The binder covers a largely helical surface of a PilT protein domain protein from Pseudomonadota. Leucines and other nonpolar residues lie among polar and charged side chains, and the adjoining loops expose backbone groups. The binder is a nanobody, a single antibody domain with three binding loops, CDR1 to CDR3. All structures and binding outcomes here are computed predictions, not measurements.

Target sequence: MSGKYLVDTHILLWVLNADSRLSDHHRDIFLAGREVIISAVSVAEIAIKKSIGKVTLTGDVVDILRSNGIPILGINELHAARLEHLPLHHRDPFDRLLVAQAQIEGLTLVTADRQFSSYDVALV

Starting nanobody: QVQLVESGGALVQPGGSLRLSCAASGFDLRGSGVRWYRQAPGKEREWVAYIFFFETLKSYEDSVKGRFTISRDDARNTVYLQMNSLKPEDTAVYYCAKKVLKSPFGRETSWGQGTQVTVSS

This is the structural model for those sequences.
Amino acid sequence: MSGKYLVDTHILLWVLNADSRLSDHHRDIFLAGREVIISAVSVAEIAIKKSIGKVTLTGDVVDILRSNGIPILGINELHAARLEHLPLHHRDPFDRLLVAQAQIEGLTLVTADRQFSSYDVALV
Amino acid sequence: QVQLVESGGALVQPGGSLRLSCAASGFDLRGSGVRWYRQAPGKEREWVAYIFFFETLKSYEDSVKGRFTISRDDARNTVYLQMNSLKPEDTAVYYCAKKVLKSPFGRETSWGQGTQVTVSS
Repeated sequence: MSGKYLVDTHILLWVLNADSRLSDHHRDIFLAGREVIISAVSVAEIAIKKSIGKVTLTGDVVDILRSNGIPILGINELHAARLEHLPLHHRDPFDRLLVAQAQIEGLTLVTADRQFSSYDVALV
Repeated sequence: QVQLVESGGALVQPGGSLRLSCAASGFDLRGSGVRWYRQAPGKEREWVAYIFFFETLKSYEDSVKGRFTISRDDARNTVYLQMNSLKPEDTAVYYCAKKVLKSPFGRETSWGQGTQVTVSS
């Protein structure tokens, strides 16, 4: 593992909203000089949820990430193709894409969602 | 365009306190996280503390936890580092820094000029 972290959508939203549900451990990973990456999948999920009123976030998430030096990982064909072979633990395509990206890119997934533990992926 | 100016470094006795300031210009602090680093003579620059754009989102290197407090004043566009219970090993040039993504592949760190903290043994 390169020591790079793929932060899931809920963790990102908790950071951006200073949500008390963010654990001290996840806060330290995000803030303590470690390399964190956000997926374009999470950007899409946030955009969709904002458009239907399910998420409140002040400001443009892409601008926030870029102005703070946080890389955004695009989706490529290897990520997409991996979906065919993932076990059916999740129905949510956003979550499944995050798992696929973490597997292909060798990233540790940062999440509070216990369902991710069902995949062959490094978690914290 | 982005500029960070540190101030407040001084010579202090062990056990003493200092407050460092990082005055930001060329960007709005209200959208930005700021980091403090330090560099002791002959050593690599090391991370000390980070405050994201909310006052409650902050983190510290283990050796300074409980002794150093990072804070922000968005109205003054300034970040502070309160250093208490100073030790000789805290002697260093202290830098504040901002990271920005200039391109999909290029991160850049904007550094201040640094401020010298000397803790006499």

Numbering is sequential along each chain, not by an antibody scheme. At the start, CDR1 hydrogen-bonds to target Asn68, CDR2 covers the region around target Leu16 and Leu31, and CDR3 lies along target Arg66 to Pro71. Each variant makes replacements in the running best, initially this nanobody.

Binder Ser32 grazes target Asn68, while Arg107 forms a salt bridge with target Glu35 and rests on Gly69. What does Ser32→Thr/Arg107→His do?

Result: Predicted affinity decreases, and the starting design stays. The variant has no reliably placed complex, so contacts cannot show which replacement is responsible.

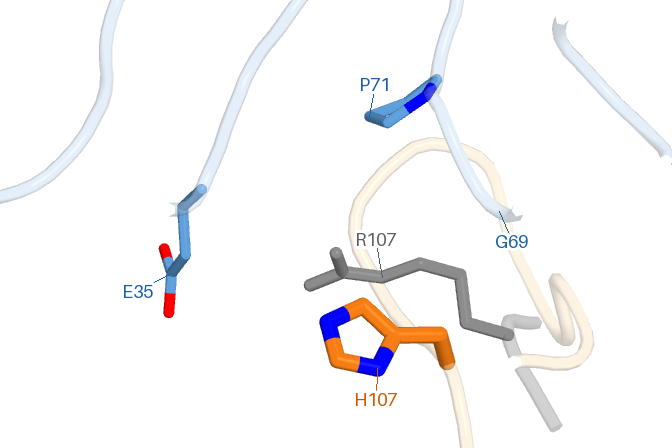
Arg107→His near target Glu35, Gly69 and Pro71, with the old side chain gray, the new one orange and target residues blue. Each close-up shows one of several predicted models, with close polar atoms joined by dashes; the text counts only contacts that most of the models share.

In CDR2, Phe53 lies against target Leu16 and Ile64; in CDR3, Phe105 has no steady partner. How does Phe53→Ile/Phe105→Leu fare?

Result: The variant is predicted to bind much more tightly and becomes the running best. Ile53 only brushes target Leu16, Ile64 and Asn68, and Leu105 still lacks a partner. Binder Phe52 gains target Ile70, while binder Leu57 loses Ala18. Less bulk may let CDR2 settle better, though the contacts hardly explain so large a gain.

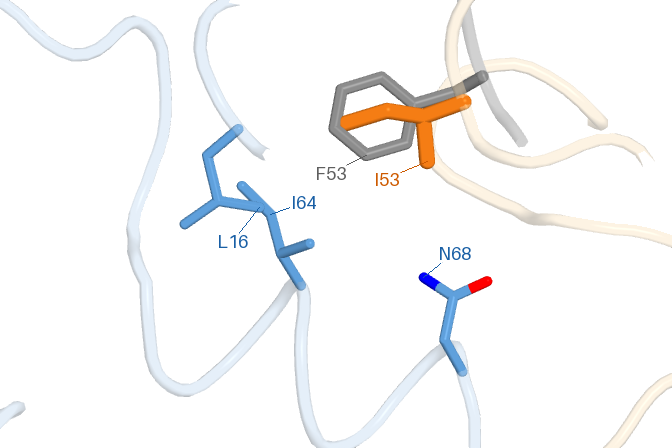
Phe53→Ile beside target Leu16, Ile64 and Asn68.

The backbone of Gly33 in CDR1 hydrogen-bonds to target Asn68. Leu101 in CDR3 touches target Arg66 and Gly69, sharing a backbone hydrogen bond with the former. What follows from Gly33→His/Leu101→Phe?

Result: A much weaker binder is expected, and no dependable pose emerges. Either ring could crowd a place where the binder's backbone comes close to the target.

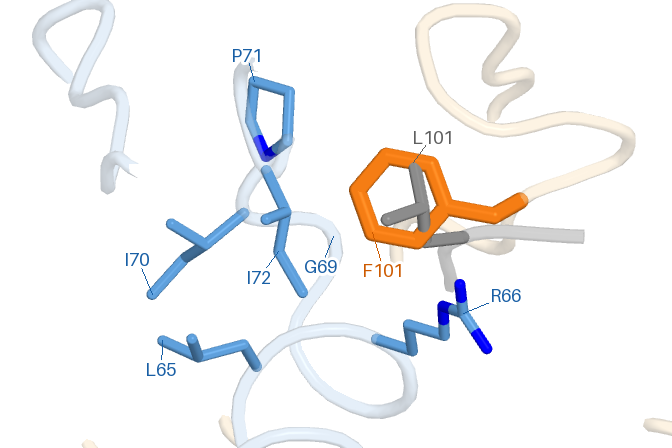
Leu101→Phe with target Arg66, Gly69, Ile70 and Pro71.

Binder Phe52 spans target Val15, Phe30, Leu31, Asn68 and Ile70. In CDR3, Leu101 meets target Arg66 and Gly69, Pro104 has no lasting contact, and Arg107 reaches target Glu35 and Pro71. What about Phe52→Ile/Leu101→Val/Pro104→Gly/Arg107→Thr?

Result: This variant is predicted to bind more weakly. Ile52 retains only target Leu31 and Asn68, binder Phe54 loses target Asn17 and Ala18, and Thr107 gives up the salt bridge. Val101 adds target Ile70 and Pro71, and Gly104 skims the surface. In this combination, the CDR2 losses may outweigh the gains.

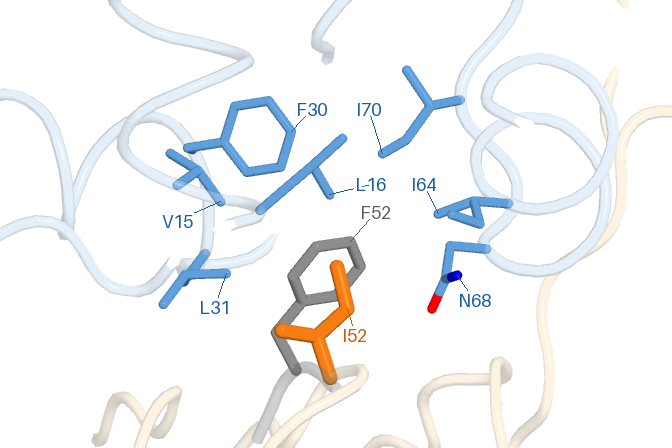
Phe52→Ile among target Val15, Phe30, Leu31, Asn68 and Ile70.

Beside the broad contact of binder Phe52 and the light one of Ile53, Phe54 covers target Leu16, Asn17 and Ala18. Arg107 still pairs with target Glu35. Where does Phe52→Leu/Ile53→Val/Phe54→Tyr/Arg107→Lys lead?

Result: Predicted affinity decreases sharply, with no trustworthy pose. Reshaping three consecutive CDR2 residues may spoil their joint fit, but no single replacement can be blamed.

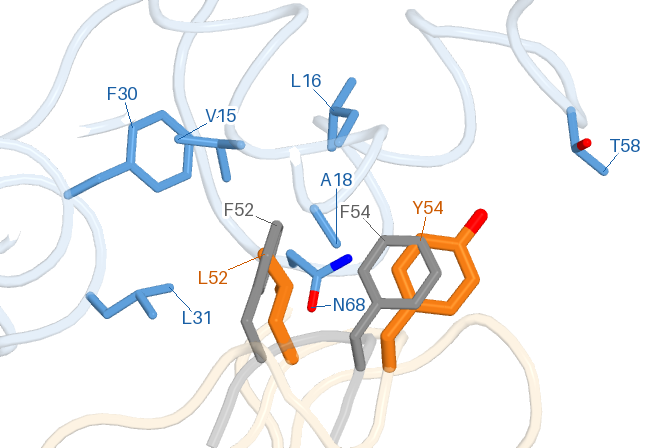
Phe52→Leu/Phe54→Tyr near target Val15, Leu16, Ala18, Phe30 and Leu31.

Lys58 in CDR2 lightly touches target Arg27 and Leu31. What happens when Lys58→Glu reverses its charge?

Result: The variant is expected to be a weaker binder. Glu58 hydrogen-bonds to target Arg27 through its backbone, and binder Leu57 gains target Leu31, neither of which explains the decline. The opposite charges form no salt bridge despite being neighbors.

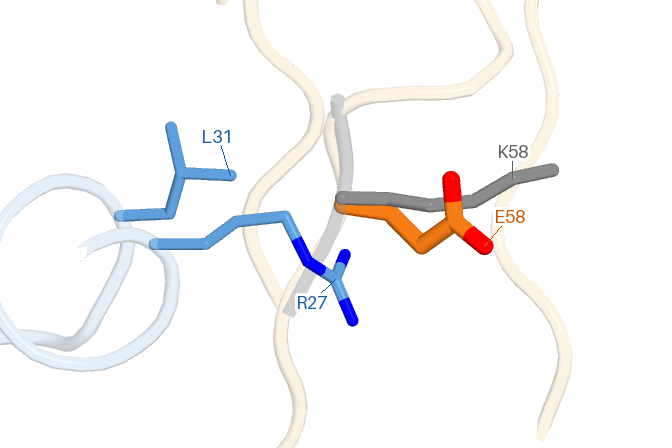
Lys58→Glu beside target Arg27 and Leu31.

Binder Arg107 holds its salt bridge to target Glu35 and leans on Pro71. What does Arg107→Thr do alone?

Result: Predicted affinity increases, and Thr107 is carried forward. It sits against target Gly69 and hydrogen-bonds to that residue's backbone. A short side chain gripping the backbone may be worth more here than a flexible salt bridge competing with water.

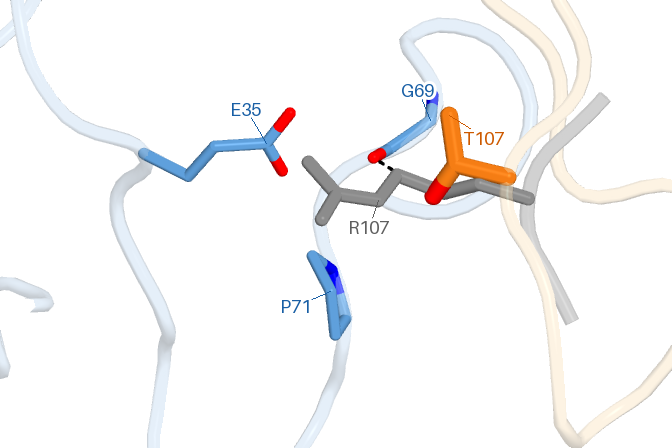
Arg107→Thr with target Glu35, Gly69 and Pro71.

Binder Lys58 remains at the edge of target Arg27 and Leu31, and Leu101 now contacts target Arg66, Gly69 and Ile70. How does Lys58→Tyr/Leu101→Trp compare?

Result: It is predicted to bind much more weakly. Tyr58 stays peripheral, while Trp101 keeps the backbone bond to target Arg66 but trades Ile70 for Pro71. The bulky indole may fit poorly, although the modest contact changes leave the size of the drop unexplained.

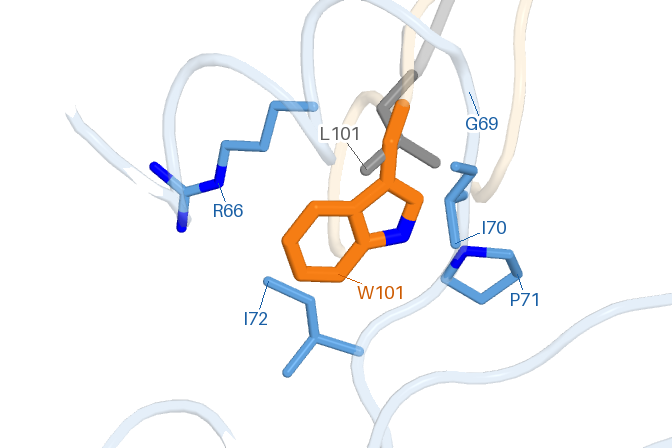
Leu101→Trp against target Arg66, Gly69, Ile70 and Pro71.

Leu57 in CDR2 rests on target Val15 and Arg27. Does Leu57→Met make a difference?

Result: Predicted affinity is essentially unchanged, so Leu57 stays. Methionine keeps both contacts and adds target Ala18, Leu22 and Leu31. The cost of ordering a more flexible side chain may cancel the benefit of its reach.

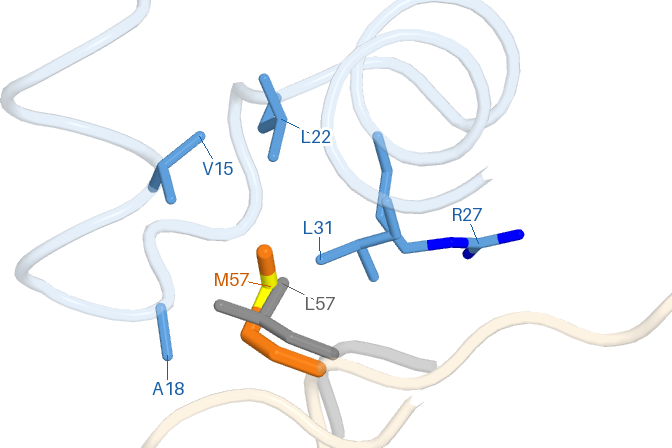
Leu57→Met among target Val15, Ala18, Leu22, Arg27 and Leu31.

The backbone of binder Gly31 bonds to target Asn68. Phe52 covers the patch around target Phe30, Lys58 grazes target Arg27, and Leu101 lies against target Arg66, Gly69 and Ile70. What comes of Gly31→Thr/Phe52→Met/Lys58→Gln/Leu101→Asn?

Result: A far weaker binder is expected, and its placement is uncertain. Losing glycine's flexibility or making position 101 polar could contribute, but the effects cannot be separated.

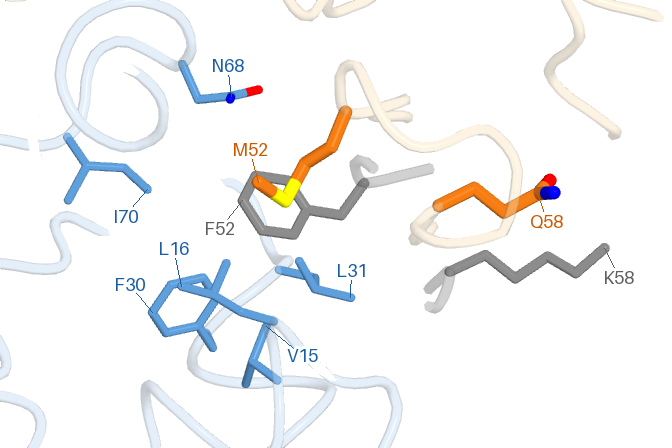
Phe52→Met/Lys58→Gln with target Val15, Phe30, Leu31, Asn68 and Ile70.

Binder Gly33, Ser59 and Thr107 hydrogen-bond to target Asn68, Asp28 and Gly69, respectively, and binder Ile53 brushes target Leu16 and Ile64. What is the effect of Gly33→Lys/Ile53→Trp/Ser59→Trp/Thr107→Asp?

Result: Predicted affinity decreases greatly, and no reliable complex is found. Two tryptophans and two new charges may be more than these close-fitting sites can accommodate.

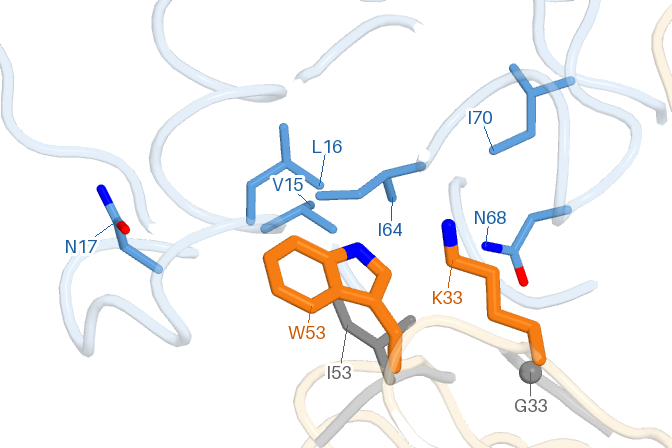
Gly33→Lys/Ile53→Trp, laid onto the earlier design's pose, near target Leu16, Ile64 and Asn68.

Tyr50 in CDR2 touches target Leu31, and binder Gly33 has its backbone bond to target Asn68. How does Gly33→Ser/Tyr50→Trp turn out?

Result: The variant is predicted to bind far more weakly. Ser33 adds a hydrogen bond to target Asn68, and Trp50 spreads over target Arg27, Phe30 and Leu31. However, binder Phe52 loses target Ile70, and Leu101 loses its backbone bond to target Arg66. The added bulk may shift the binder, so that local gains cost contacts elsewhere.

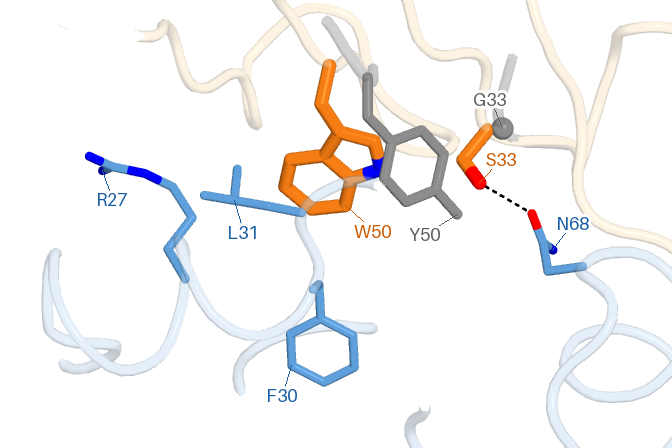
Gly33→Ser/Tyr50→Trp beside target Arg27, Phe30, Leu31 and Asn68.

Binder Phe54 covers target Leu16, Asn17 and Ala18, whereas its neighbor Glu55 has no steady contact. What does Phe54→Ser/Glu55→Asp bring?

Result: Predicted affinity decreases. Ser54 scarcely reaches target Ala18, and Asp55 remains unengaged. Loss of the ring's nonpolar cover is the likelier cause, though neither replacement is tested alone.

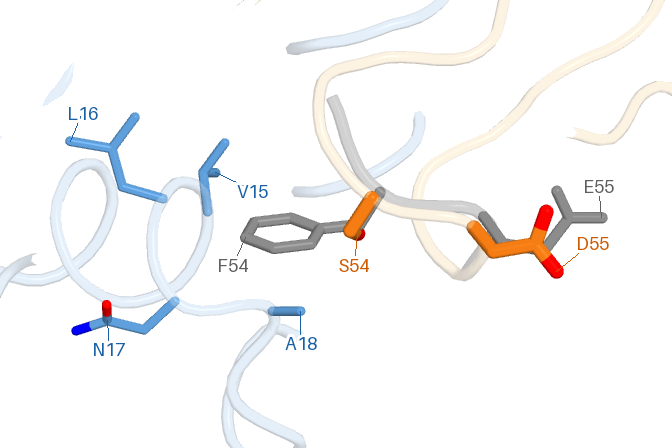
Phe54→Ser/Glu55→Asp near target Val15, Leu16, Asn17 and Ala18.

Binder Tyr50 and Phe52 both meet target Leu31, with Phe52 extending across the surrounding patch. Leu101 lies on target Arg66, Gly69 and Ile70, and binder Pro104 has no regular partner. What happens with Tyr50→Gly/Phe52→Leu/Leu101→Val/Pro104→Gly?

Result: This is expected to be a stronger binder, and all four replacements enter the running best. Gly50 grazes target Leu31, and Leu52 keeps only that residue. Val101 loses the backbone bond but adds target Pro71, which Gly104 also brushes. Binder Arg35 now hydrogen-bonds to the backbone of target Phe30 and Leu31, and binder Ser32 to that of target Ser67, although Thr107 loses its hydrogen bond. Removing the rings plausibly makes room for Arg35, but the credit belongs to the set.

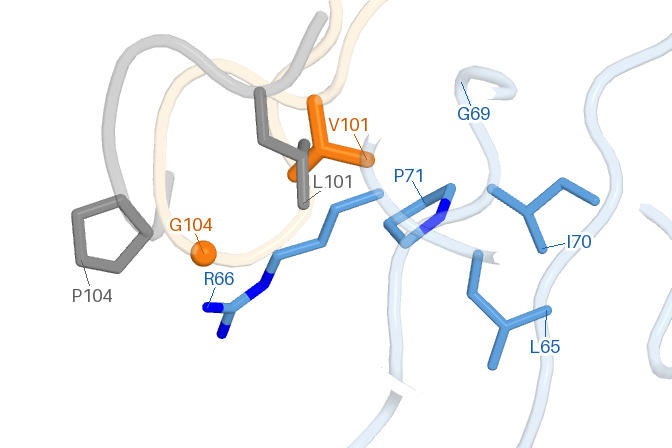
Leu101→Val/Pro104→Gly along target Arg66, Gly69, Ile70 and Pro71.

Binder Gly50 has only glancing contact with target Leu31. What does Gly50→Lys do?

Result: Predicted affinity decreases steeply. Lys50 hydrogen-bonds to the backbone of target Leu31 and Ala32, but binder Arg35 loses its bonds to target Phe30 and Leu31, along with its packing there. Lysine appears to displace a more valuable partner.

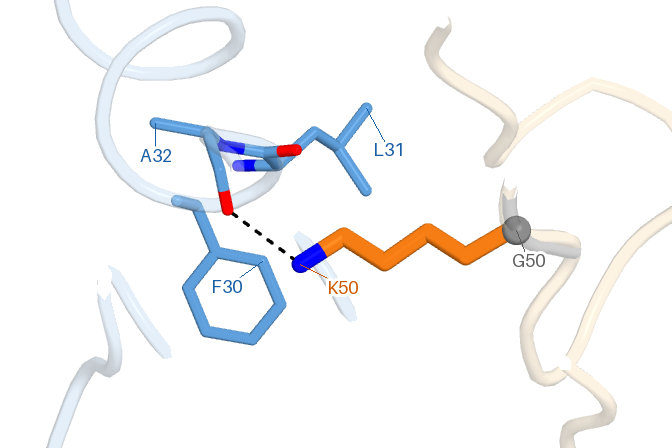
Gly50→Lys near target Phe30, Leu31 and Ala32, with the old binder laid onto the new pose.

In CDR2, Gly50 skims target Leu31 and Leu57 contacts target Arg27 and Leu31. In CDR3, Val101 covers target Arg66 and Gly69 to Pro71, and Leu105 now meets target Pro71 and Leu73. How does Gly50→Leu/Leu57→Tyr/Val101→Thr/Leu105→Phe fare?

Result: It is predicted to bind much more weakly, without a dependable pose. Leucine at 50 might obstruct binder Arg35, though any of the other replacements could contribute.

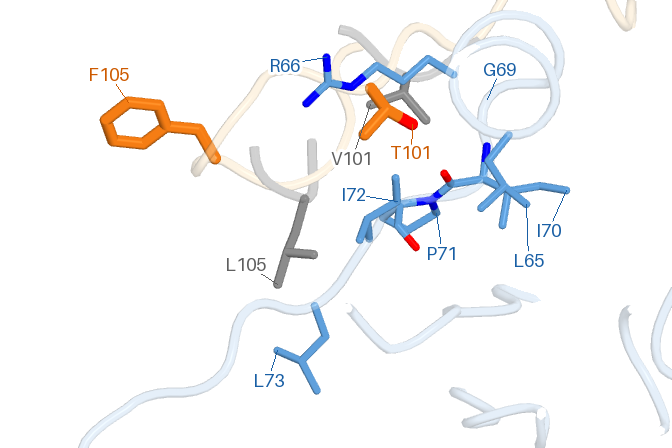
Val101→Thr/Leu105→Phe with target Arg66, Gly69, Pro71 and Leu73.

Binder Ser32 hydrogen-bonds to the backbone of target Ser67, and Gly50 still sits by target Leu31. What follows from Ser32→Gln/Gly50→Glu?

Result: A much weaker binder is expected, and it adopts a different pose. Glu50 forms a salt bridge with target Arg27, while Gln32 only brushes target Phe30 to Gly33. The new charge pair apparently cannot make up for the lost arrangement.

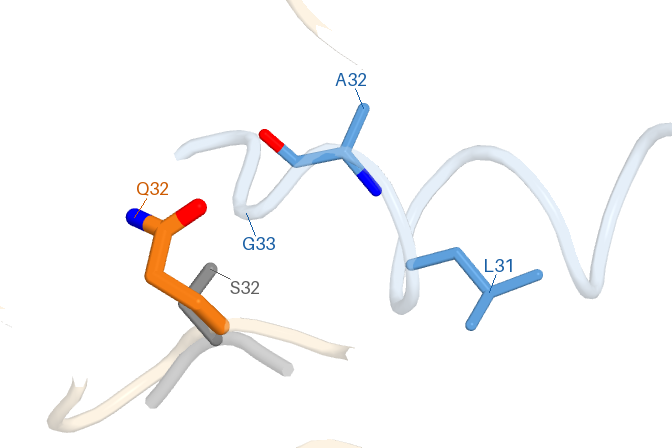
Ser32→Gln near target Leu31, Ala32 and Gly33, with the old binder laid onto the new pose.

The best design overall carries Tyr50→Gly/Phe52→Leu/Phe53→Ile/Leu101→Val/Pro104→Gly/Phe105→Leu/Arg107→Thr. It is predicted to bind much more tightly than the starting nanobody, with a confidently modelled interface.

Final sequence: QVQLVESGGALVQPGGSLRLSCAASGFDLRGSGVRWYRQAPGKEREWVAGILIFETLKSYEDSVKGRFTISRDDARNTVYLQMNSLKPEDTAVYYCAKKVVKSGLGTETSWGQGTQVTVSS

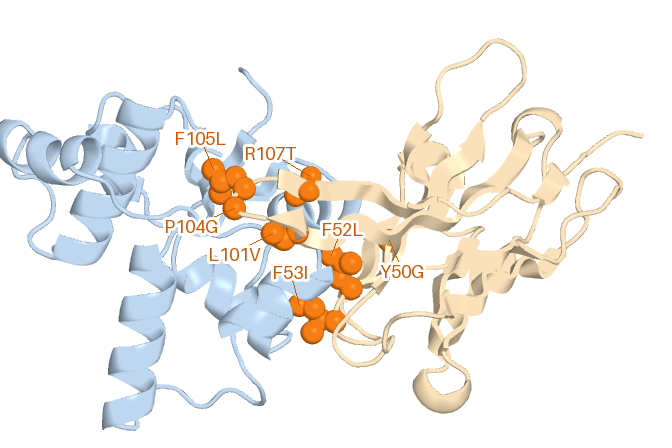
The final complex, with the target pale blue, the binder pale orange and side chains that differ from the start as orange spheres.

What, then, does this target want from a binder? The predictions favor compact nonpolar side chains on its nonpolar patches: Leu52 and Leu57 on target Leu31, Ile53 on target Ile64, and Val101 and Leu105 around target Pro71. A ring remains favored at binder Phe54, over target Leu16 and Ala18, and threonine is preferred to arginine at 107. Most of these preferences rest on combined replacements.

The favored polar contacts often go to the target's backbone. Binder Arg35 and framework Trp47 bond around target Leu31, with Gly50 apparently leaving room; Ser32 and Lys98 bond to target Ser67; and Lys99 bonds to target Gly33 and Gly69 while pairing with Glu35. Binder Gly31 and Ser59 hold target Asn68 and Asp28, respectively.

The predictions disfavor lysine at binder position 50 and glutamate at 58, as well as combinations that enlarge binder Gly33, refill position 50, or put aromatic or polar residues at 101. They favor a close overall fit above an extra contact that displaces its neighbors.